# Fitting a minibinder to the helices of a TrmB domain protein

How can a small protein cover an oily stretch of helix while accommodating the charged and polar groups around it? That is the problem at this site on a transcription regulator TrmB N-terminal domain-containing protein from Lachnospiraceae. The binder has 63 residues, arranged as a leading loop and two helices. All structures and binding effects here are computed, not measured, and may be mistaken.

Target sequence: MEDKIKNQIDIINNKIKELNSLYHIAANRSGISDGEIGIWSVLLRPKEEYSQQDLSELLSLPKQTVNSIISGLTKKGFVYLKHVSGTRNRKVICLTEEGLKYGTNHVKWIFDAEESVLEQTDLK

Starting binder: EKYKLSEKGRKKADEFKEEAKEISSDIAKAVSKGKSKEEIIEFLFNMLIFIVWLIVLLEEILQ

Structure prediction before any mutation:
Amino acid sequence: MEDKIKNQIDIINNKIKELNSLYHIAANRSGISDGEIGIWSVLLRPKEEYSQQDLSELLSLPKQTVNSIISGLTKKGFVYLKHVSGTRNRKVICLTEEGLKYGTNHVKWIFDAEESVLEQTDLK
Amino acid sequence: EKYKLSEKGRKKADEFKEEAKEISSDIAKAVSKGKSKEEIIEFLFNMLIFIVWLIVLLEEILQ
């Protein structure tokens, strides 16, 4: 019985490893790092503006990790920081025109695939 | 939106459904704490099915 449960856990872990390997390949095809996948999933949402703190909370990523990724995207010309009027220190991350074009043309397909699977598997 | 599994991919994903039921049941029996066994089984089953379908779809796209 205990050996059967350990075997089932091993199956789950191996499926997760397979999936992670495919996400790594997908990220490479999209020209982004693995860590950027989650960031892009949020940045491509229409009409929403998020701070780095918001991303850290949403994605359960350390603030340092988010800052490093956003810094890289800024250097690539894909994002910029905008001060939120009426606040002391809140800055939100905005896609540049080039960032939106890049995300839509090269990255969004990953999230479209996820949505298609959700629709087909009734995971709710 | 336009990504759907091929017929071969769908058959492969569907073949996993019976294995996913067994996995979900075995894990739920071992960890039934704070939730009903059936809630745990349903959650694990749906998660495993999602993972396998996504694996198959990504493999098809990335080939």

The binder's first helix lies along target residues K4 to K15. Its second helix meets target L19, L22, W109, A113, V117 and their neighbours, while its leading loop sits beside target D112 and S116. Each mutant is made from the best design so far, the incumbent, and compared with it. Replacements carry forward only when a mutant becomes the incumbent.

## Along the second helix

Q: How does F50->Y/I61->L compare with the incumbent in affinity for the target?

A: It is predicted to match the incumbent closely. Tyrosine at binder position 50 keeps the phenylalanine's contacts with target V117, L118 and L123. Leucine at 61 still rests against target W109, although the backbone hydrogen bond to target R29 disappears. Both replacements roughly preserve size and character, which may explain the tolerance.

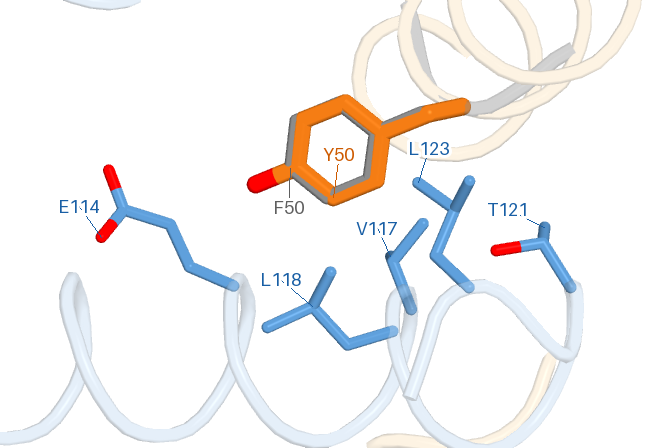
F50->Y near target V117, L118 and L123, with the old side chain gray, the new one orange and target residues blue. Only one of the repeated predictions is pictured each time, with dashes for its possible hydrogen bonds; a bond that most other predictions lack is treated as absent in the text.

Q: Is W53->Y a stronger binder than the incumbent, or a weaker one?

A: Neither; its modelled binding is equivalent. The binder's tryptophan lies against target Q120 and T121, whereas the smaller tyrosine meets V117 and T121. Elsewhere, binder I27 loses contact with target Q8. Either ring seems to serve about equally.

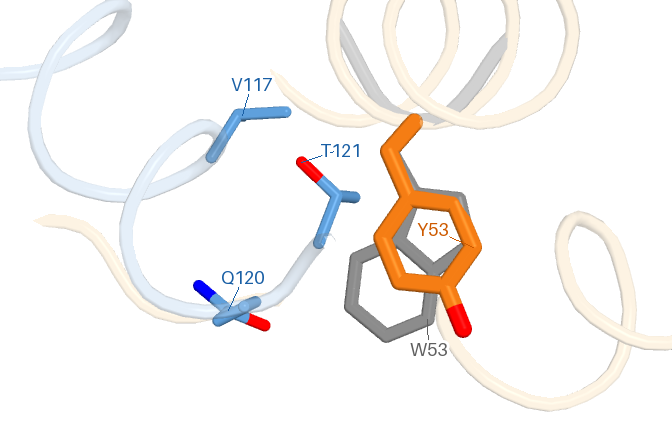
W53->Y beside target V117, Q120 and T121.

Q: Is the effect of L58->E on affinity enhancing, neutral or detrimental?

A: Severely detrimental, by prediction. Binder L58 sits against target L22, and with glutamate there the binder cannot be placed reliably. A likely reason is the cost of stripping water from a carboxylate to press it against a hydrocarbon surface.

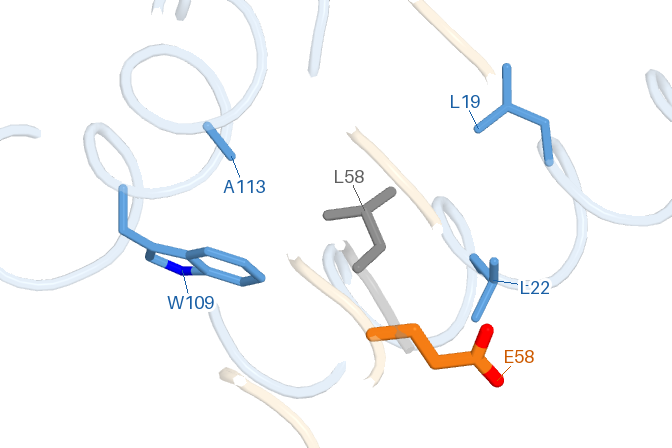
L58->E laid onto the earlier design's pose, with target L19, L22, W109 and A113.

Q: How would I61->Q change the interaction with the target?

A: It is expected to weaken it greatly. Binder I61 leans on target W109 and makes a backbone hydrogen bond to target R29, while the mutant has no dependable bound arrangement. Since leucine is tolerated here, the indole ring probably needs a nonpolar neighbour, a role that glutamine's amide fills poorly.

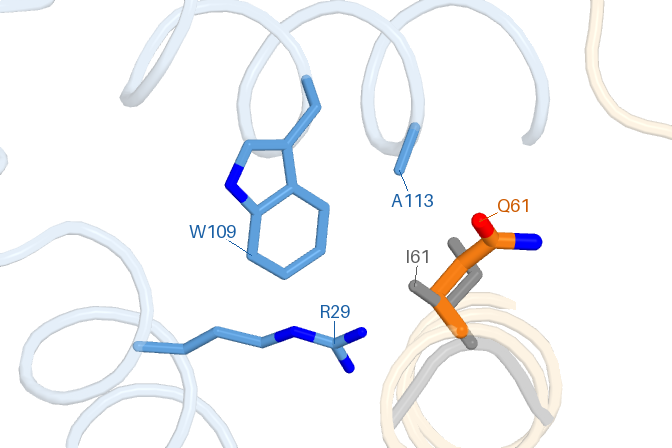
I61->Q with target R29, W109 and A113.

Q: Where does E59->D stand against the incumbent in affinity?

A: About level, as computed. Binder E59 lies against target L22, which the shorter aspartate only grazes, and binder K2 gains a salt bridge to target E119. Close contact from position 59 appears dispensable, though the new bridge could mask a small loss.

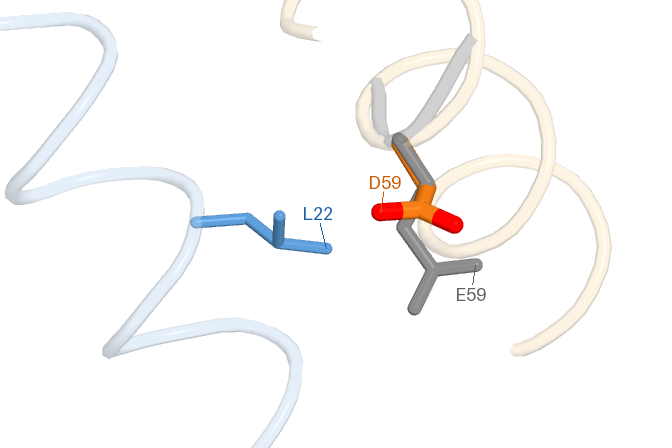
E59->D next to target L22.

Q: Which better describes L57->N, a stronger binder or a weaker one?

A: A far weaker one, according to the prediction. Binder L57 covers target A113 and V117, and no trustworthy placement emerges with asparagine. The two side chains are similar in size, so polarity is the likelier problem: alanine and valine side chains offer an amide no hydrogen bonds.

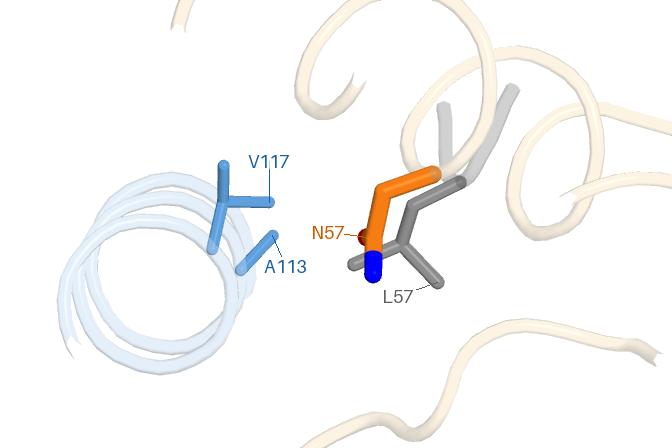
L57->N facing target A113 and V117.

Q: Would you classify I49->V as enhancing, neutral or detrimental?

A: Neutral for predicted affinity. Valine is one carbon smaller than isoleucine but still reaches target T121, so the extra carbon seems to add little.

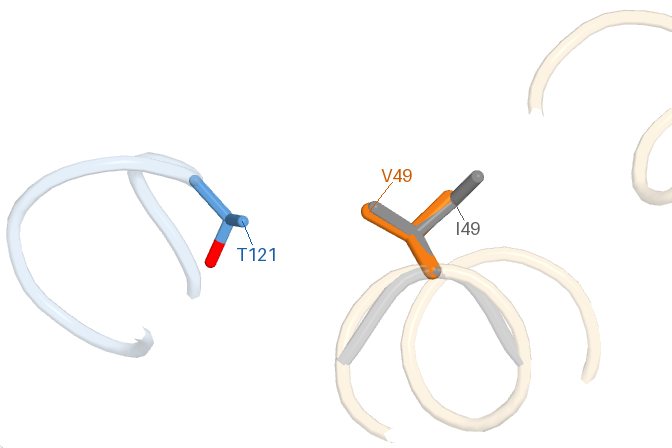
I49->V beside target T121.

## The leading loop and the second helix

Q: What would E1->M do to the interaction?

A: It is predicted to leave it much as it is. Binder E1 only brushes target S116. Methionine settles against target S116 and Q120 and makes a backbone hydrogen bond to E119, while binder W53 gains contact with target V117. Added contacts need not improve a design, perhaps because fixing a flexible chain end has its own cost.

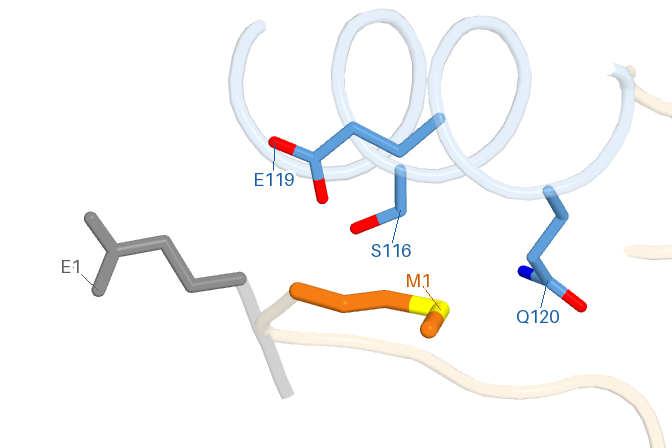
E1->M with target S116, E119 and Q120.

Q: How does the affinity of Y3->L compare with the incumbent's?

A: The two are computed to be close. Leucine gives up the tyrosine's contact with target W109 but keeps target D112, A113 and the backbone hydrogen bond to S116. It adds a backbone bond to target Q120, and binder L54 now touches target A113. These gains may offset the missing ring.

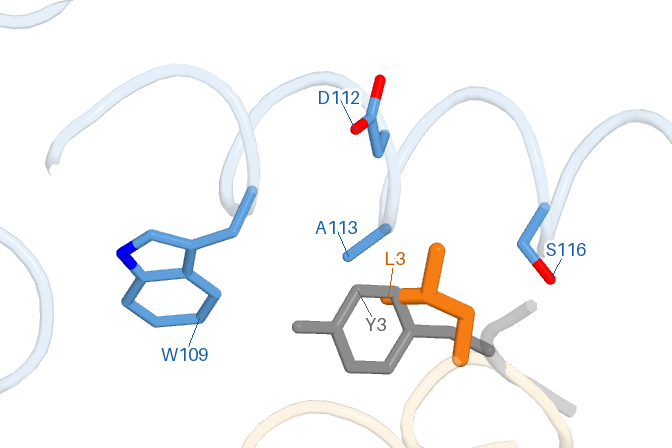
Y3->L among target W109, D112, A113 and S116.

Q: Does E1->S/W53->A bind more strongly than the incumbent, or more weakly?

A: More strongly, by prediction, and it becomes the incumbent. Binder position 1 loses its faint touch on target S116. At 53, a ring lying against target Q120 and T121 gives way to a methyl that just skims V117 and T121. The binder shifts, bringing its L44 and M47 onto target I12 and its L48 onto target I11. Meanwhile, binder I23 leaves target Q8 and I11, and binder D26 loses its hydrogen bond to Q8. Removing the bulky ring may allow better seating, but neither replacement is tested alone.

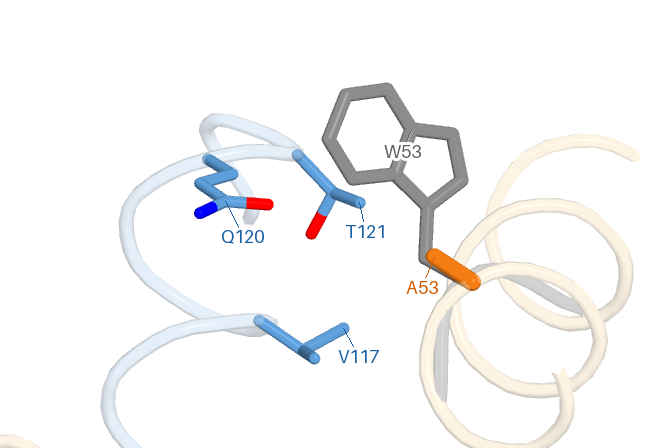
W53->A with target V117, Q120 and T121.

Q: Is S36->E enhancing, neutral or detrimental to affinity?

A: Enhancing, as modelled, so E36 joins S1 and A53 in the incumbent. Neither serine nor glutamate at this binder position keeps steady contact with the target. The binder moves again: its S1 now meets target S116 and E119, with a backbone hydrogen bond to the latter, and the recently gained contacts of binder L44, M47 and L48 disappear. The contacts do not explain how this distant replacement helps.

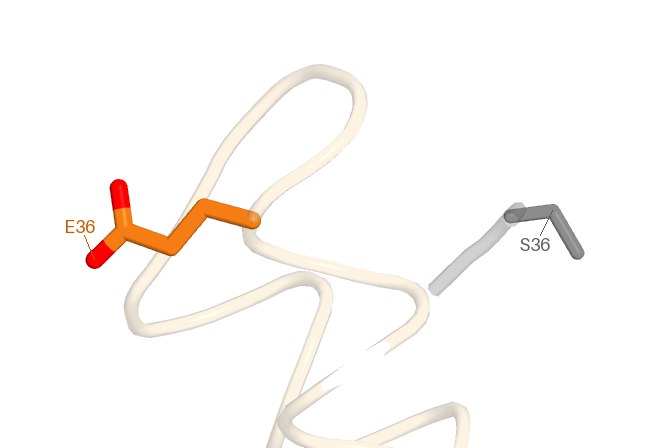
S36->E, with the old binder laid onto the new pose and no target residue near enough to draw.

Q: How would K2->M/F50->G alter the binder's hold on the target?

A: It is predicted to weaken it sharply. Binder K2 has a salt bridge to target D112 and a backbone hydrogen bond to S116, albeit near the like charge of target K108; methionine merely grazes S116. Binder F50 covers target V117, L118 and L123, whereas glycine scarcely reaches V117 and L123. Binder S1 also loses its packing against target E119 and a hydrogen bond to Q120. Lost charge pairing, lost nonpolar cover and glycine's tendency to loosen helices could all contribute, and their shares cannot be separated.

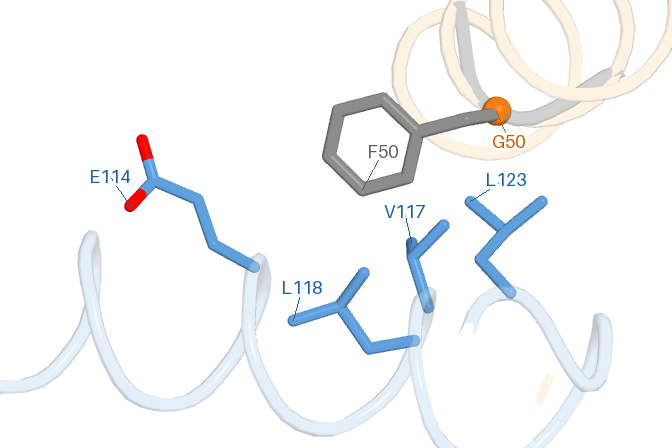
F50->G opposite target E114, V117, L118 and L123.

Q: How does N46->L measure up to the incumbent in affinity?

A: It outperforms the incumbent in the prediction and takes its place. Both side chains touch target L123, but leucine offers it hydrocarbon in place of a polar amide. That closer chemical match plausibly accounts for the gain, even though binder F50 loses its own contact with L123.

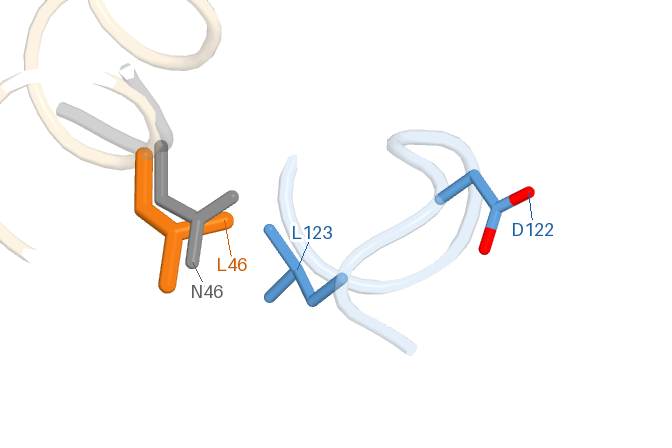
N46->L beside target D122 and L123.

Q: Is F50->Y on its own a stronger binder than the incumbent, or a weaker one?

A: Neither; it is expected to bind equivalently. Both rings rest on target V117 and L118. As in the earlier paired mutant, the added hydroxyl appears to be accommodated without benefit.

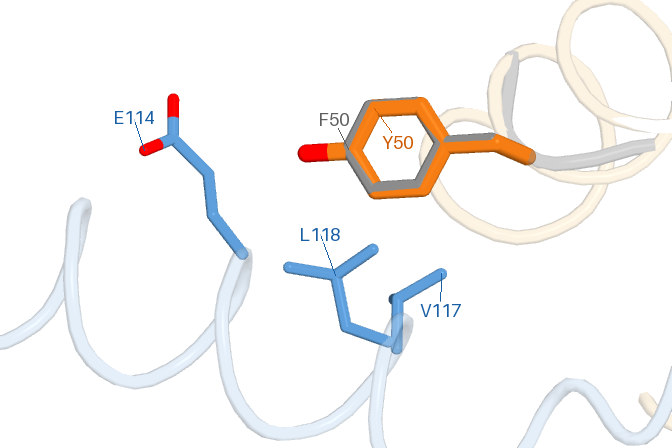
F50->Y with target E114, V117 and L118.

Q: Does I61->L alone count as enhancing, neutral or detrimental?

A: Neutral, in computed affinity. Leucine keeps the isoleucine's contact with target W109. Elsewhere, binder F50 regains target L123, and binder K2 is no longer close to target K108. Set beside the glutamine result, this suggests that nonpolar character matters more at 61 than the position of the branch.

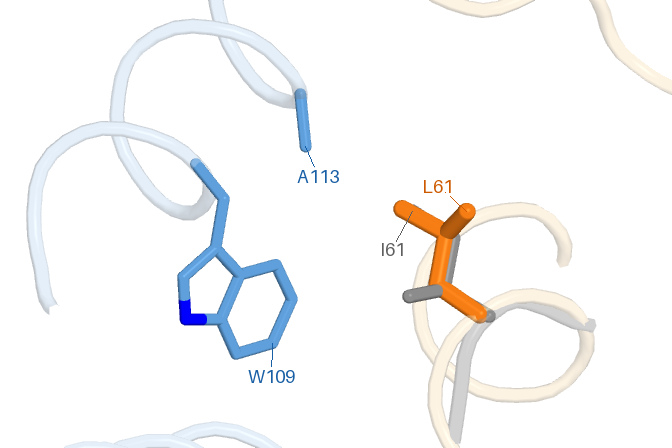
I61->L near target W109 and A113.

## The first helix and the loop before it

Q: What would the binder replacement E18->K do to the interaction?

A: Probably nothing, the prediction suggests. Neither side chain has lasting contact with the target, which may be why reversing the charge is tolerated. The close approach of binder K2 to target K108 disappears here too, without evident benefit.

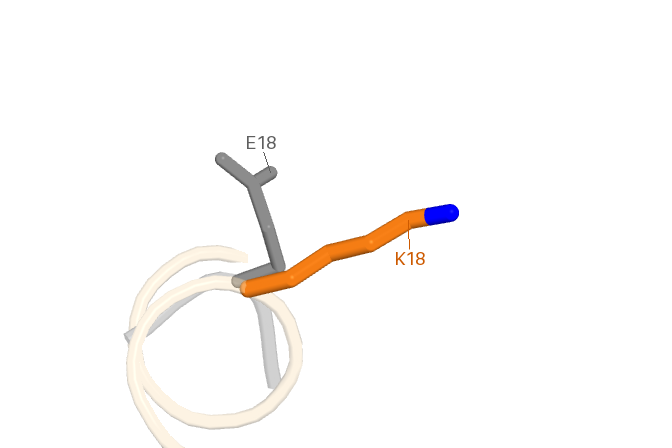
Binder E18->K, with no target residue close enough to draw.

Q: How does L5->F compare with the incumbent in its affinity?

A: It is predicted to fall short. Binder position 5 keeps its backbone hydrogen bond to target Q120, and the new ring adds packing against that residue. However, binder F16 loses contact with target K15. The larger side chain may disturb how the loop and first helix sit together.

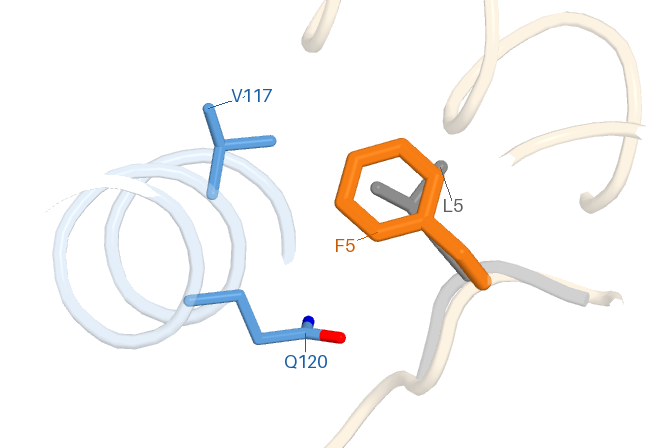
L5->F beside target V117 and Q120.

Q: Which describes I23->F, stronger binding or weaker?

A: Much weaker, as modelled. Binder I23 fits among target Q8, I11 and I12. Phenylalanine keeps Q8 and I12 but loses I11, and a new hydrogen bond from binder S1 to target S116 does not compensate. Both side chains are nonpolar, so the likely trouble is shape, with a broad, flat ring in a space suited to a compact branch.

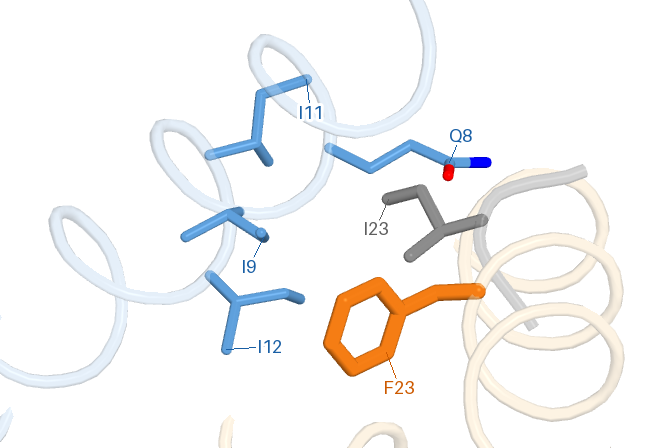
I23->F among target Q8, I9, I11 and I12.

## Facing the target's loop

Q: Should L46->N/I49->V be classed as enhancing, neutral or detrimental?

A: Detrimental to predicted affinity. The partners are unchanged, with binder position 46 against target L123 and 49 against target T121. Because I49->V alone is neutral in an earlier background and N46->L alone is a gain, the return of the polar amide is the probable cause.

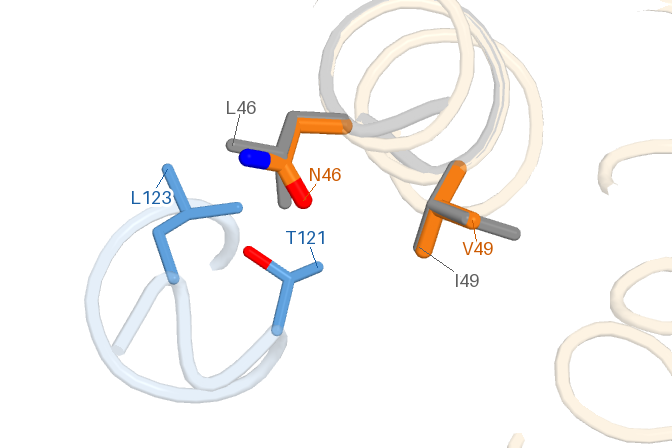
L46->N/I49->V with target T121 and L123.

## The whole interface

The best design carries E1->S/S36->E/N46->L/W53->A. It is predicted to bind far better than the starting design, and its interface is modelled with confidence.

Final binder: SKYKLSEKGRKKADEFKEEAKEISSDIAKAVSKGKEKEEIIEFLFLMLIFIVALIVLLEEILQ

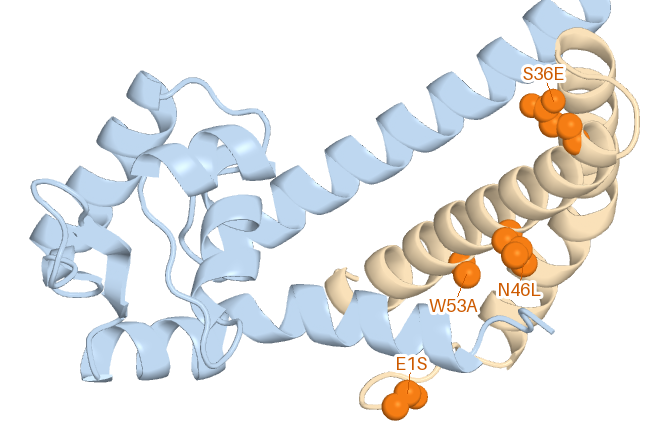
The final complex, with the target pale blue, the binder pale orange and side chains that differ from the start as orange spheres.

The predictions favor a nonpolar face on the binder's second helix: L57 against target A113 and V117, L58 against target L22, isoleucine or leucine at 61 against target W109, and leucine rather than asparagine at 46 against target L123. Phenylalanine or tyrosine at binder position 50 covers target V117 and L118. Binder L54, I55 and L62 extend this face, though they are never varied.

On the first helix, the predictions favor compact, branched I23 against target Q8, I11 and I12, with binder E22 and D26, also untested, forming salt bridges to target K4. The leading loop supplies backbone hydrogen bonds to target S116, E119 and Q120, and binder K2 pairs with target D112. Small residues at binder positions 1 and 53 are favored as a pair, and glutamate at 36 is favored for reasons the contacts leave open. Binder positions 3, 18, 49 and 59 tolerate the replacements tried singly.

The changes to avoid, by these predictions, are charge or polar amides in the nonpolar face, phenylalanine at binder positions 5 or 23, and the combined loss of binder K2 and the ring at 50. Matching the polarity and shape of each patch appears to matter more than adding contacts.